Researcher: The target is a Nudix hydrolase domain-containing protein from the Patescibacteria group.

Target sequence: MEAKDKELHRIAATAIIYREDGKYLIAKRAPHKKVQPNKWGVPGGGLNTDDYTNEPVSTPISKQWYGSLERALRREIKEEVNLEVGKLEYLLDLTFIRPDGIPVLCLSYFAPYVSGEVELDGDATEFAWIDGNEVDKYDLIQGIEHEIQLVDEILEQRKNGS

Starting nanobody, numbered sequentially: EVQLVESGGGLVQPGGSLRLSCAASGFDILLYRMSWVRQAPGKGLEWVSYISLLVPITNYADSVKGRFTISRDNSKNTLYLQMNSLRAEDTASYYCARIDHKDKGIDVWGQGTLVTVSS

Co-folded model of the target and the binder:
């Protein structure tokens, strides 16, 4: 199977998880991670075919899987930080080229914390619940600071508009 | 050096239109919450509009809602205020402002551009 170089993208999804007290979950990537070791980020991961081929198709005749990305992201949240979250809401997408030349499409979501105690899976060494004013205190993966600020703004507007 | 420079003000008749521009340098405008504020002669500052970082979530003062539109062109690093159906009470100096997320205050101002709505 061949695909054109310009069409090939790694697909990643991330979740900004917020608590009712206005804090956001961040986790420090382990030193052994190939990309961005020791930087702080949010839960997420790459989509691969195992994320949906291990499930029955949603449509028995046309053989398609609906909802695979959000289902995979919810599973990754559970695996990486051991949390249950509410509705995953789409925030934005961004693209970038990794230092090794791999193009990435990243889909960013946000969701309320529902339950669970944070328990890291070995791909991260530390976690913190931070408010939007604390982003400067952490060596965050580029862009995560601004995404947290946007979620902060959205949630503030929901309080004022309702 | 972080800088905001407004332009596009002038004299216009009631019911007319103007588009104000705010050129930003030293930072990416997409990454900051931006606002327009105005000051009528002899009066205090009045917030007019804002636009969120990253996505274009906008809000307007009741006095301008439906008549003014805030927008940005990221490739030109420029904020705009489209002002339609202008009224005498819109006469003011208009300022472009960058909002600090932490204290929600203005941390960078432009010099202002004067809009005069008069017969």
């Amino acid at each position: 199977m061949e695909a054109k170089d310009k069409e090939l993208h790694r697909i990643a999804a991330t979740a900004i998880i917020y608590r009712e007290d206005g804090k956001y979950l961040i986790a420090k990537r382990a030193p052994h991670k190939k990309v961005q070791p020791n930087k702080w980020g949010v839960p997420g991961g790459g989509l691969n075919t195992d994320d949906y081929t291990n499930e029955p198709v949603s449509t028995p005749i046309s053989k398609q899987w609906y909802g695979s990305l959000e289902r995979a992201l919810r599973r990754e949240i559970k695996e990486e930080v051991n949390l249950e979250v509410g509705k995953l809401e789409y925030l934005l997408d961004l693209t970038f080229i990794r230092p090794d030349g791999i193009p990435v499409l990243c889909l960013s979501y946000f969701a309320p914390y529902v339950s669970g105690e944070v328990e890291l899976d070995g791909d991260a060494t530390e976690f913190a619940w931070i408010d939007g004013n604390e982003v400067d205190k952490y060596d965050l993966i580029q862009g995560i600071e601004h995404e947290i600020q946007l979620v902060d703004e959205i949630l503030e507007q929901r309080k004022n508009g309702s | 050096e972080v800088q905001l420079v407004e332009s596009g003000g002038g004299l216009v008749q009631p019911g007319g239109s103007l588009r104000l521009s705010c050129a930003a340098s030293g930072f990416d405008i997409l990454l900051y919450r931006m606002s327009w504020v105005r000051q009528a002669p002899g009066k205090g500052l009045e917030w007019v509009s804002y636009i969120s970082l990253l996505v274009p979530i906008t809000n307007y003062a009741d006095s301008v809602k439906g008549r003014f539109t805030i927008s940005r062109d990221n490739s030109k690093n420029t904020l705009y205020l489209q002002m339609n159906s202008l009224r005498a009470e819109d006469t003011a100096s208009y300022y472009c402002a960058r909002i600090d997320h932490k204290d929600k205050g203005i941390d960078v101002w432009g010099q202002g551009t004067l809009v005069t709505v008069s017969s």

Modeller: All structures and binding outcomes here are computed, with no measured affinities behind them.

Researcher: The first step is L31M, S52T and I57Y. The binder's Leu31 in CDR1 rests on target His146. In CDR2, Ser52 grazes target Leu150 and Glu153, and Ile57 meets Ile154.

Modeller: It ranks worse, so the starting design remains the parent sequence. No reliable pose emerges, leaving the cause open.

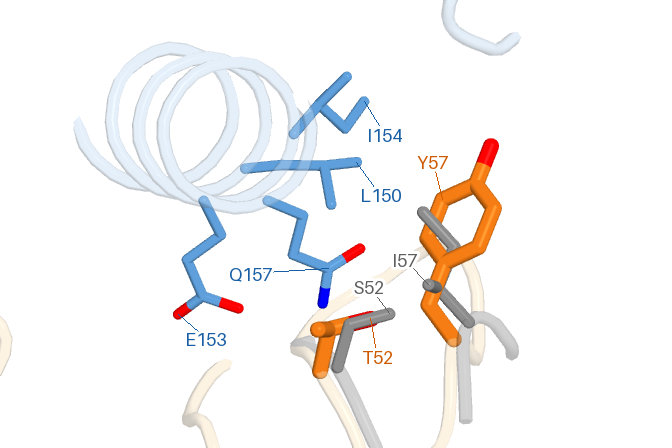
I57Y and S52T near target Leu150, Glu153 and Ile154, with old side chains gray, new ones orange and target residues blue. Dashes in these pictures mark polar contacts in a single prediction; some don't hold up in repeat predictions, and the text doesn't count them.

Researcher: What about D28P, L31F and H101W? Asp28 has no steady target contact, while His101 in CDR3 touches target Gln149 and hydrogen-bonds to Asp152.

Modeller: Predicted affinity increases greatly, and all three carry forward. Phe31 still meets target His146, while Pro28 stays clear. Trp101 gives up the hydrogen bond but spreads across target Asn133, Val135, Asp136 and Gln149. Its larger ring may bury more surface, though the credit cannot be divided.

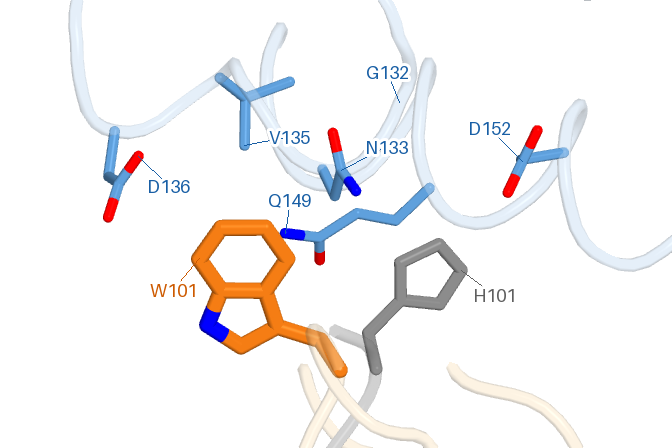
H101W beside target Asn133, Val135, Asp136, Gln149 and Asp152.

Researcher: Next come S52A, L53D and K102F. The binder's Leu53 lies against target His146, Gln149 and Leu150. Its Lys102 touches Asn133 and forms a salt bridge with Asp136.

Modeller: This ranks far worse and is dropped, with no dependable pose. Putting a charge against Leu150 and removing a salt bridge could both be costly.

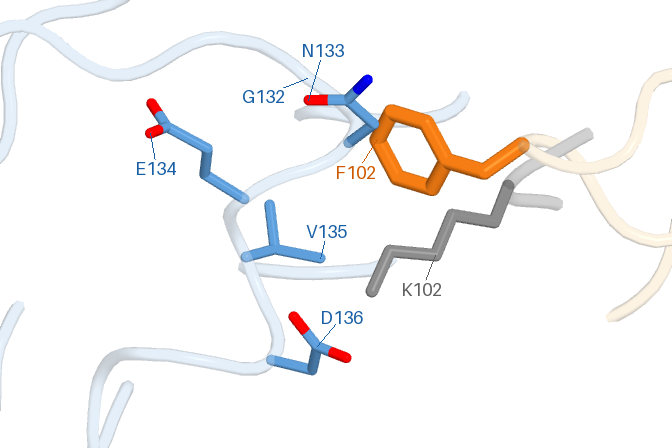
K102F, overlaid on the parent sequence's pose, near target Asn133 and Asp136.

Researcher: And Y50S with P56D, in CDR2? Tyr50 contacts and hydrogen-bonds to target Gln157, while Pro56 has no steady partner.

Modeller: The pair is predicted to bind more tightly and joins the parent sequence. Neither new residue holds a target contact. Binder Trp101 trades target Asn133 and Asp136 for Gly132, Ile148 and a hydrogen bond to Asp152, while binder Arg33 loses its salt bridge to Glu153. The benefit may be indirect, through a reseated interface.

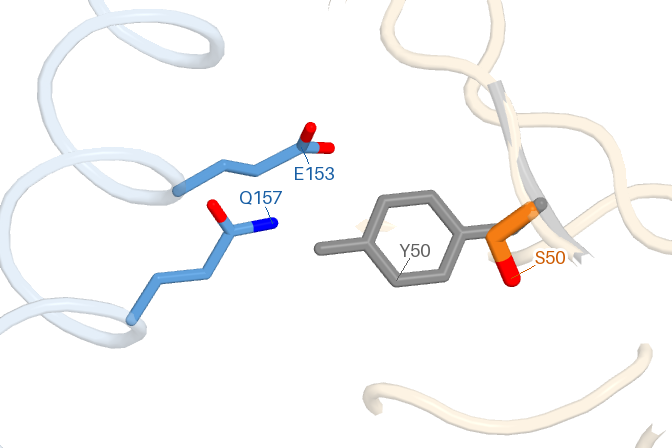
Y50S near target Glu153 and Gln157.

Researcher: How do L54I and I57N fare? Binder Leu54 touches target Leu92, on a strand, and His146, Glu147 and Leu150, on a helix. Ile57 covers Ile154.

Modeller: Predicted affinity decreases, so neither stays. Ile54 keeps only Leu92 and His146, Asn57 hardly reaches Ile154, and binder Val55 loses target Leu92. Isoleucine's earlier branching and asparagine's polarity probably loosen this hydrophobic patch.

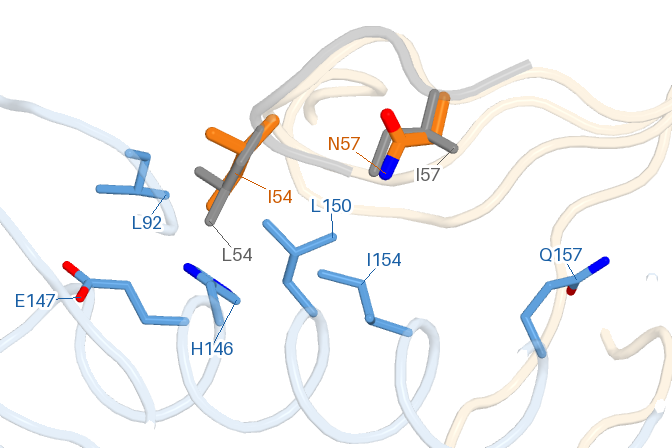
L54I and I57N near target Leu92, His146, Leu150 and Ile154.

Researcher: What if L53F and L54Y replace the two leucines that share target His146 and Leu150?

Modeller: The design ranks far worse and is set aside. Its placement is uncertain, but two rings may be too bulky here.

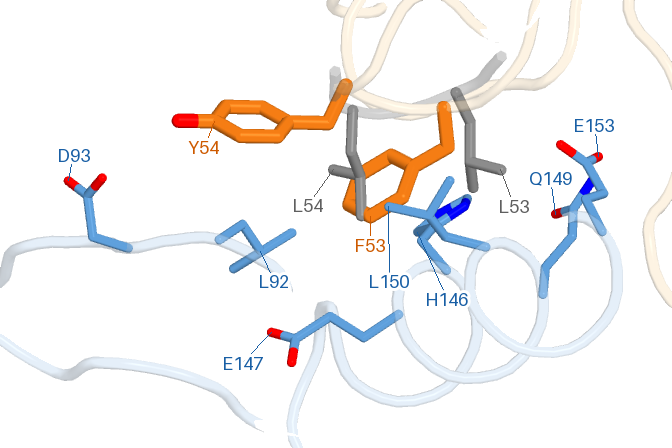
L53F and L54Y near target Leu92, His146 and Leu150.

Researcher: Then F31L and S52Y? Phe31 sits on target His146, and Ser52 only brushes Leu150 and Glu153.

Modeller: Binding is predicted to be weaker, and the parent sequence stands. Leu31 keeps His146, Tyr52 reaches target Leu150, Glu153 and Ile154, and binder Arg33 regains its salt bridge. However, binder Ile57 loses Ile154. Tyrosine may displace a useful neighbour, or the smaller residue at 31 may cost something.

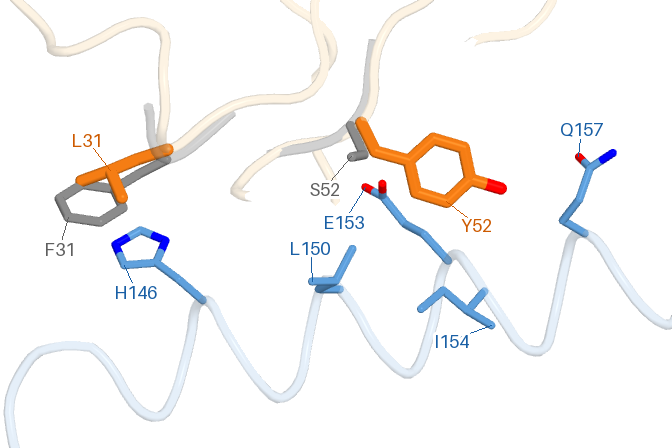
S52Y and F31L near target His146, Leu150, Glu153 and Ile154.

Researcher: Consider S52G and L53M, changing that lightly touching serine and the leucine on target His146, Gln149 and Leu150.

Modeller: Predicted affinity decreases sharply, and both are discarded. There is no trustworthy pose to read, though extra flexibility could unsettle CDR2.

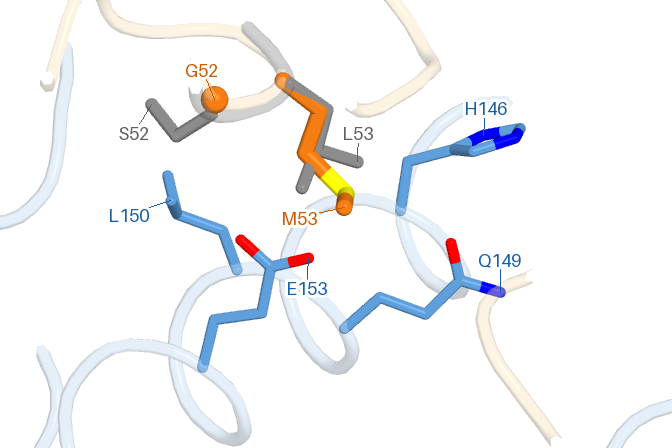
L53M and S52G near target His146, Gln149, Leu150 and Glu153.

Researcher: What of R33L, L54I and W101N? Arg33 leans on target Glu153, and Leu54 bridges strand and helix. Trp101 spans target Gly132, Val135, Ile148, Gln149 and Asp152.

Modeller: They rank far worse and are not kept. Leu33 retains Glu153, which binder Leu53 now touches too, but Ile54 again loses Glu147 and Leu150, and Asn101 holds only Gln149. The binder's Val55 slips off Leu92, Lys102 off Gly132, and Lys104 loses a salt bridge to Asp152. Reduced packing in both loops is the likely cause.

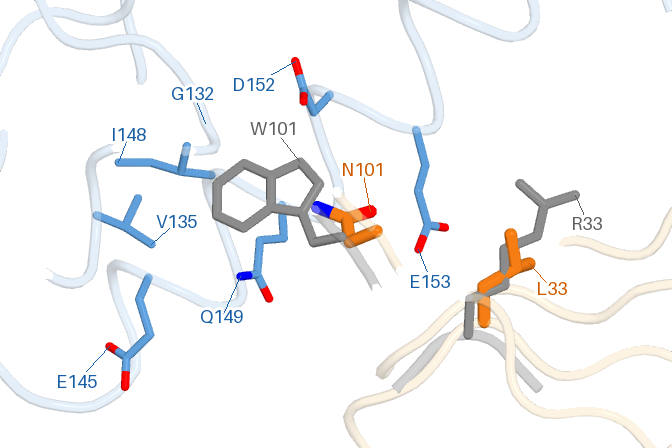
W101N and R33L near target Val135, Ile148, Gln149, Asp152 and Glu153.

Researcher: Now L53I and V55G. Leu53 lies along the target helix at His146, Gln149 and Leu150, and Val55 touches target Leu92 and Leu150.

Modeller: Much weaker binding is predicted, with no settled pose, so the parent sequence is unchanged. Glycine removes a hydrophobic side chain, and isoleucine may not match leucine's shape.

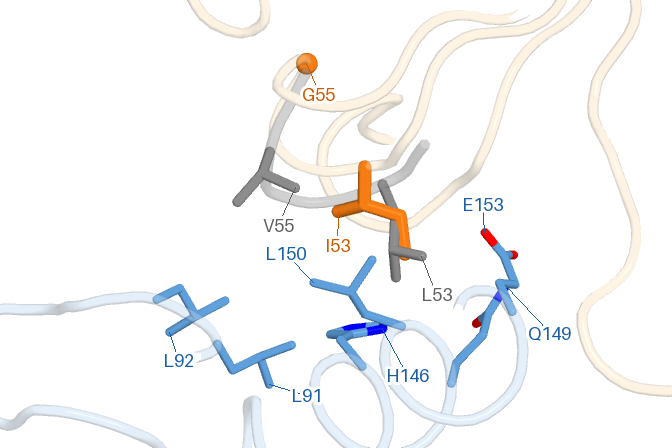
L53I and V55G, overlaid on the parent sequence's pose, near target Leu92, His146 and Leu150.

Researcher: How about D100K and K102L in CDR3? Asp100 has no stable target contact, while Lys102 touches target Gly132 and pairs with Asp136.

Modeller: This ranks better and becomes the parent sequence. Leu102 nestles against target Gly132 and Asn133, and Lys100 makes no steady contact. Both the Asp136 salt bridge and binder Lys104's bridge to Asp152 disappear. Nonpolar packing may outweigh them, or Lys100 may suit the acidic surroundings from a distance.

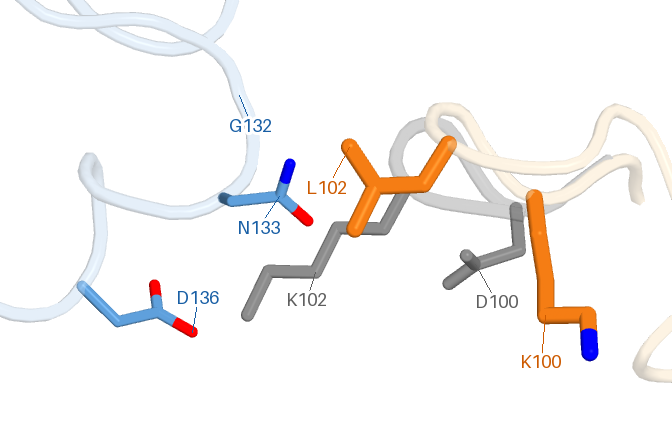
K102L and D100K near target Gly132, Asn133 and Asp136.

Researcher: Next are L53M, I57L and L102D. The old residues touch target His146, Gln149 and Leu150; Ile154; and Gly132 and Asn133, respectively.

Modeller: Predicted affinity decreases steeply, and none is retained. Leu57 keeps Ile154, but Met53 loses His146 and Asp102 only skims Asn133. Binder Trp101 also loses Ile148 and its hydrogen bond to Asp152. Aspartate near target Asp136 may push CDR3 away.

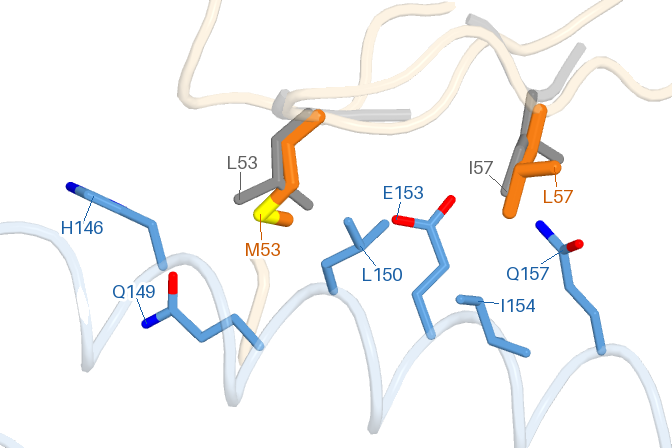
L53M and I57L near target His146, Gln149, Leu150 and Ile154.

Researcher: And F31P with L53F, where both old residues contact target His146?

Modeller: That ranks far worse and is left behind. No convincing pose forms, though proline could distort CDR1 and phenylalanine could crowd the helix.

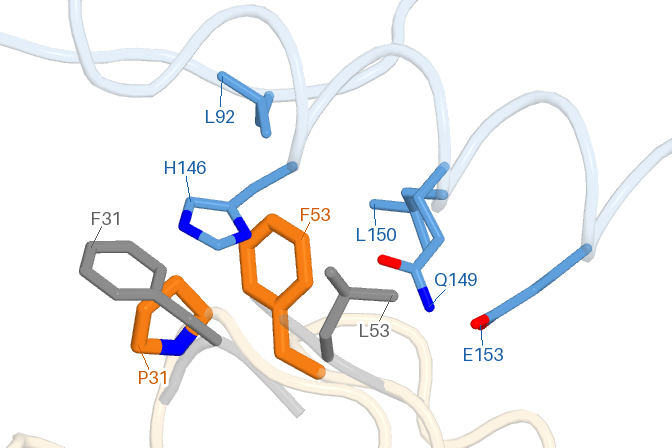
L53F and F31P near target His146, Gln149 and Leu150.

Researcher: What do L53Y and L54R do in place of the leucines covering target Leu92, His146 and Leu150?

Modeller: The variant is predicted to bind far more weakly, so the leucines stay. The pose is unresolved, but bulk and buried charge plausibly suit this patch poorly.

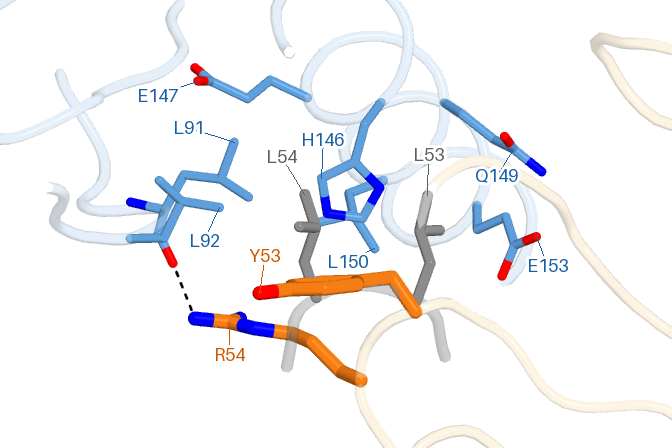
L53Y and L54R near target Leu92, His146, Glu147 and Leu150.

Researcher: Take R33Y, V55F and W101I. Arg33 touches target Glu153, Val55 meets Leu92 and Leu150, and Trp101 stretches from Gly132 to Asp152.

Modeller: These rank far worse and are rejected, without a credible pose. Isoleucine lacks tryptophan's breadth and hydrogen-bond donor, though either new ring could also interfere.

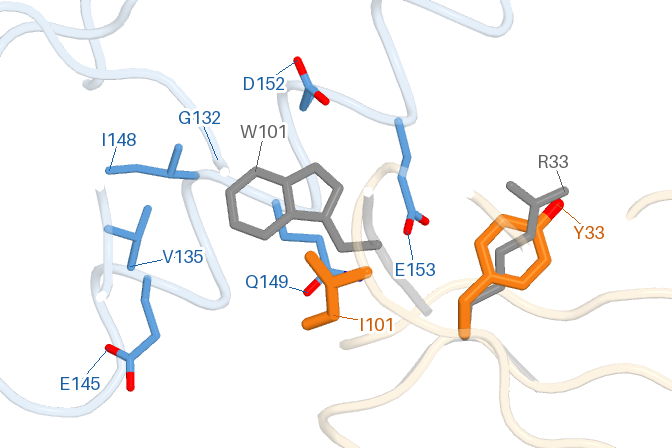
W101I and R33Y, overlaid on the parent sequence's pose, near target Val135, Ile148, Asp152 and Glu153.

Researcher: And R33S, L53Q and L54S? The arginine rests on target Glu153, and the leucines surround Leu150.

Modeller: Predicted affinity decreases greatly, and the parent sequence holds. No clear pose appears, but polar replacements would probably cover the hydrophobic patch poorly.

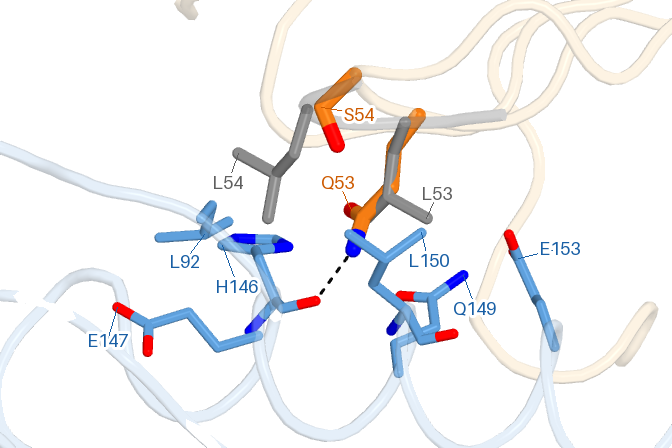
L53Q and L54S near target Leu92, His146, Gln149 and Leu150.

Researcher: Which design comes out best overall?

Modeller: The one carrying D28P, L31F, Y50S, P56D, D100K, H101W and K102L. It ranks far better than the start, with moderate confidence in its predicted interface.

Final sequence: EVQLVESGGGLVQPGGSLRLSCAASGFPILFYRMSWVRQAPGKGLEWVSSISLLVDITNYADSVKGRFTISRDNSKNTLYLQMNSLRAEDTASYYCARIKWLDKGIDVWGQGTLVTVSS

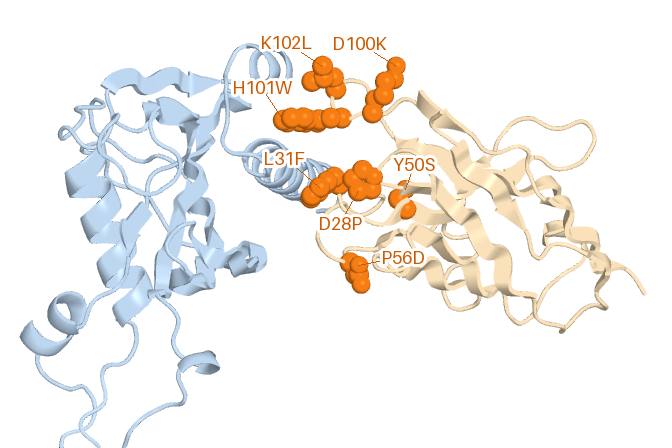
The final complex, with the target pale blue, the binder pale orange and side chains differing from the start as orange spheres.

Researcher: What does this target want from a binder?

Modeller: The predictions favor compact hydrophobic side chains in CDR2. Binder Leu53, Leu54 and Val55 together cover target Leu92, His146 and Leu150, while Ile57 covers Ile154 and a small Ser52 leaves it room. In CDR1, Phe31 rests on His146.

In CDR3, they favor a broad aromatic at 101, with tryptophan lying across target Val135, Ile148 and Gln149 and hydrogen-bonding to Asp152. Leucine at 102 fits against Gly132 and Asn133. Polar residues complete the interface, with binder Arg33 on target Glu153, Asn59 hydrogen-bonded to Gln157 and Lys104 paired with Glu156.

The predictions argue against replacing Leu53 or Leu54, even with similar residues, shrinking Trp101, or putting an acid at 102. They also suggest that some salt bridges can be given up. Every step combines mutations, so each preference for a single position remains an inference.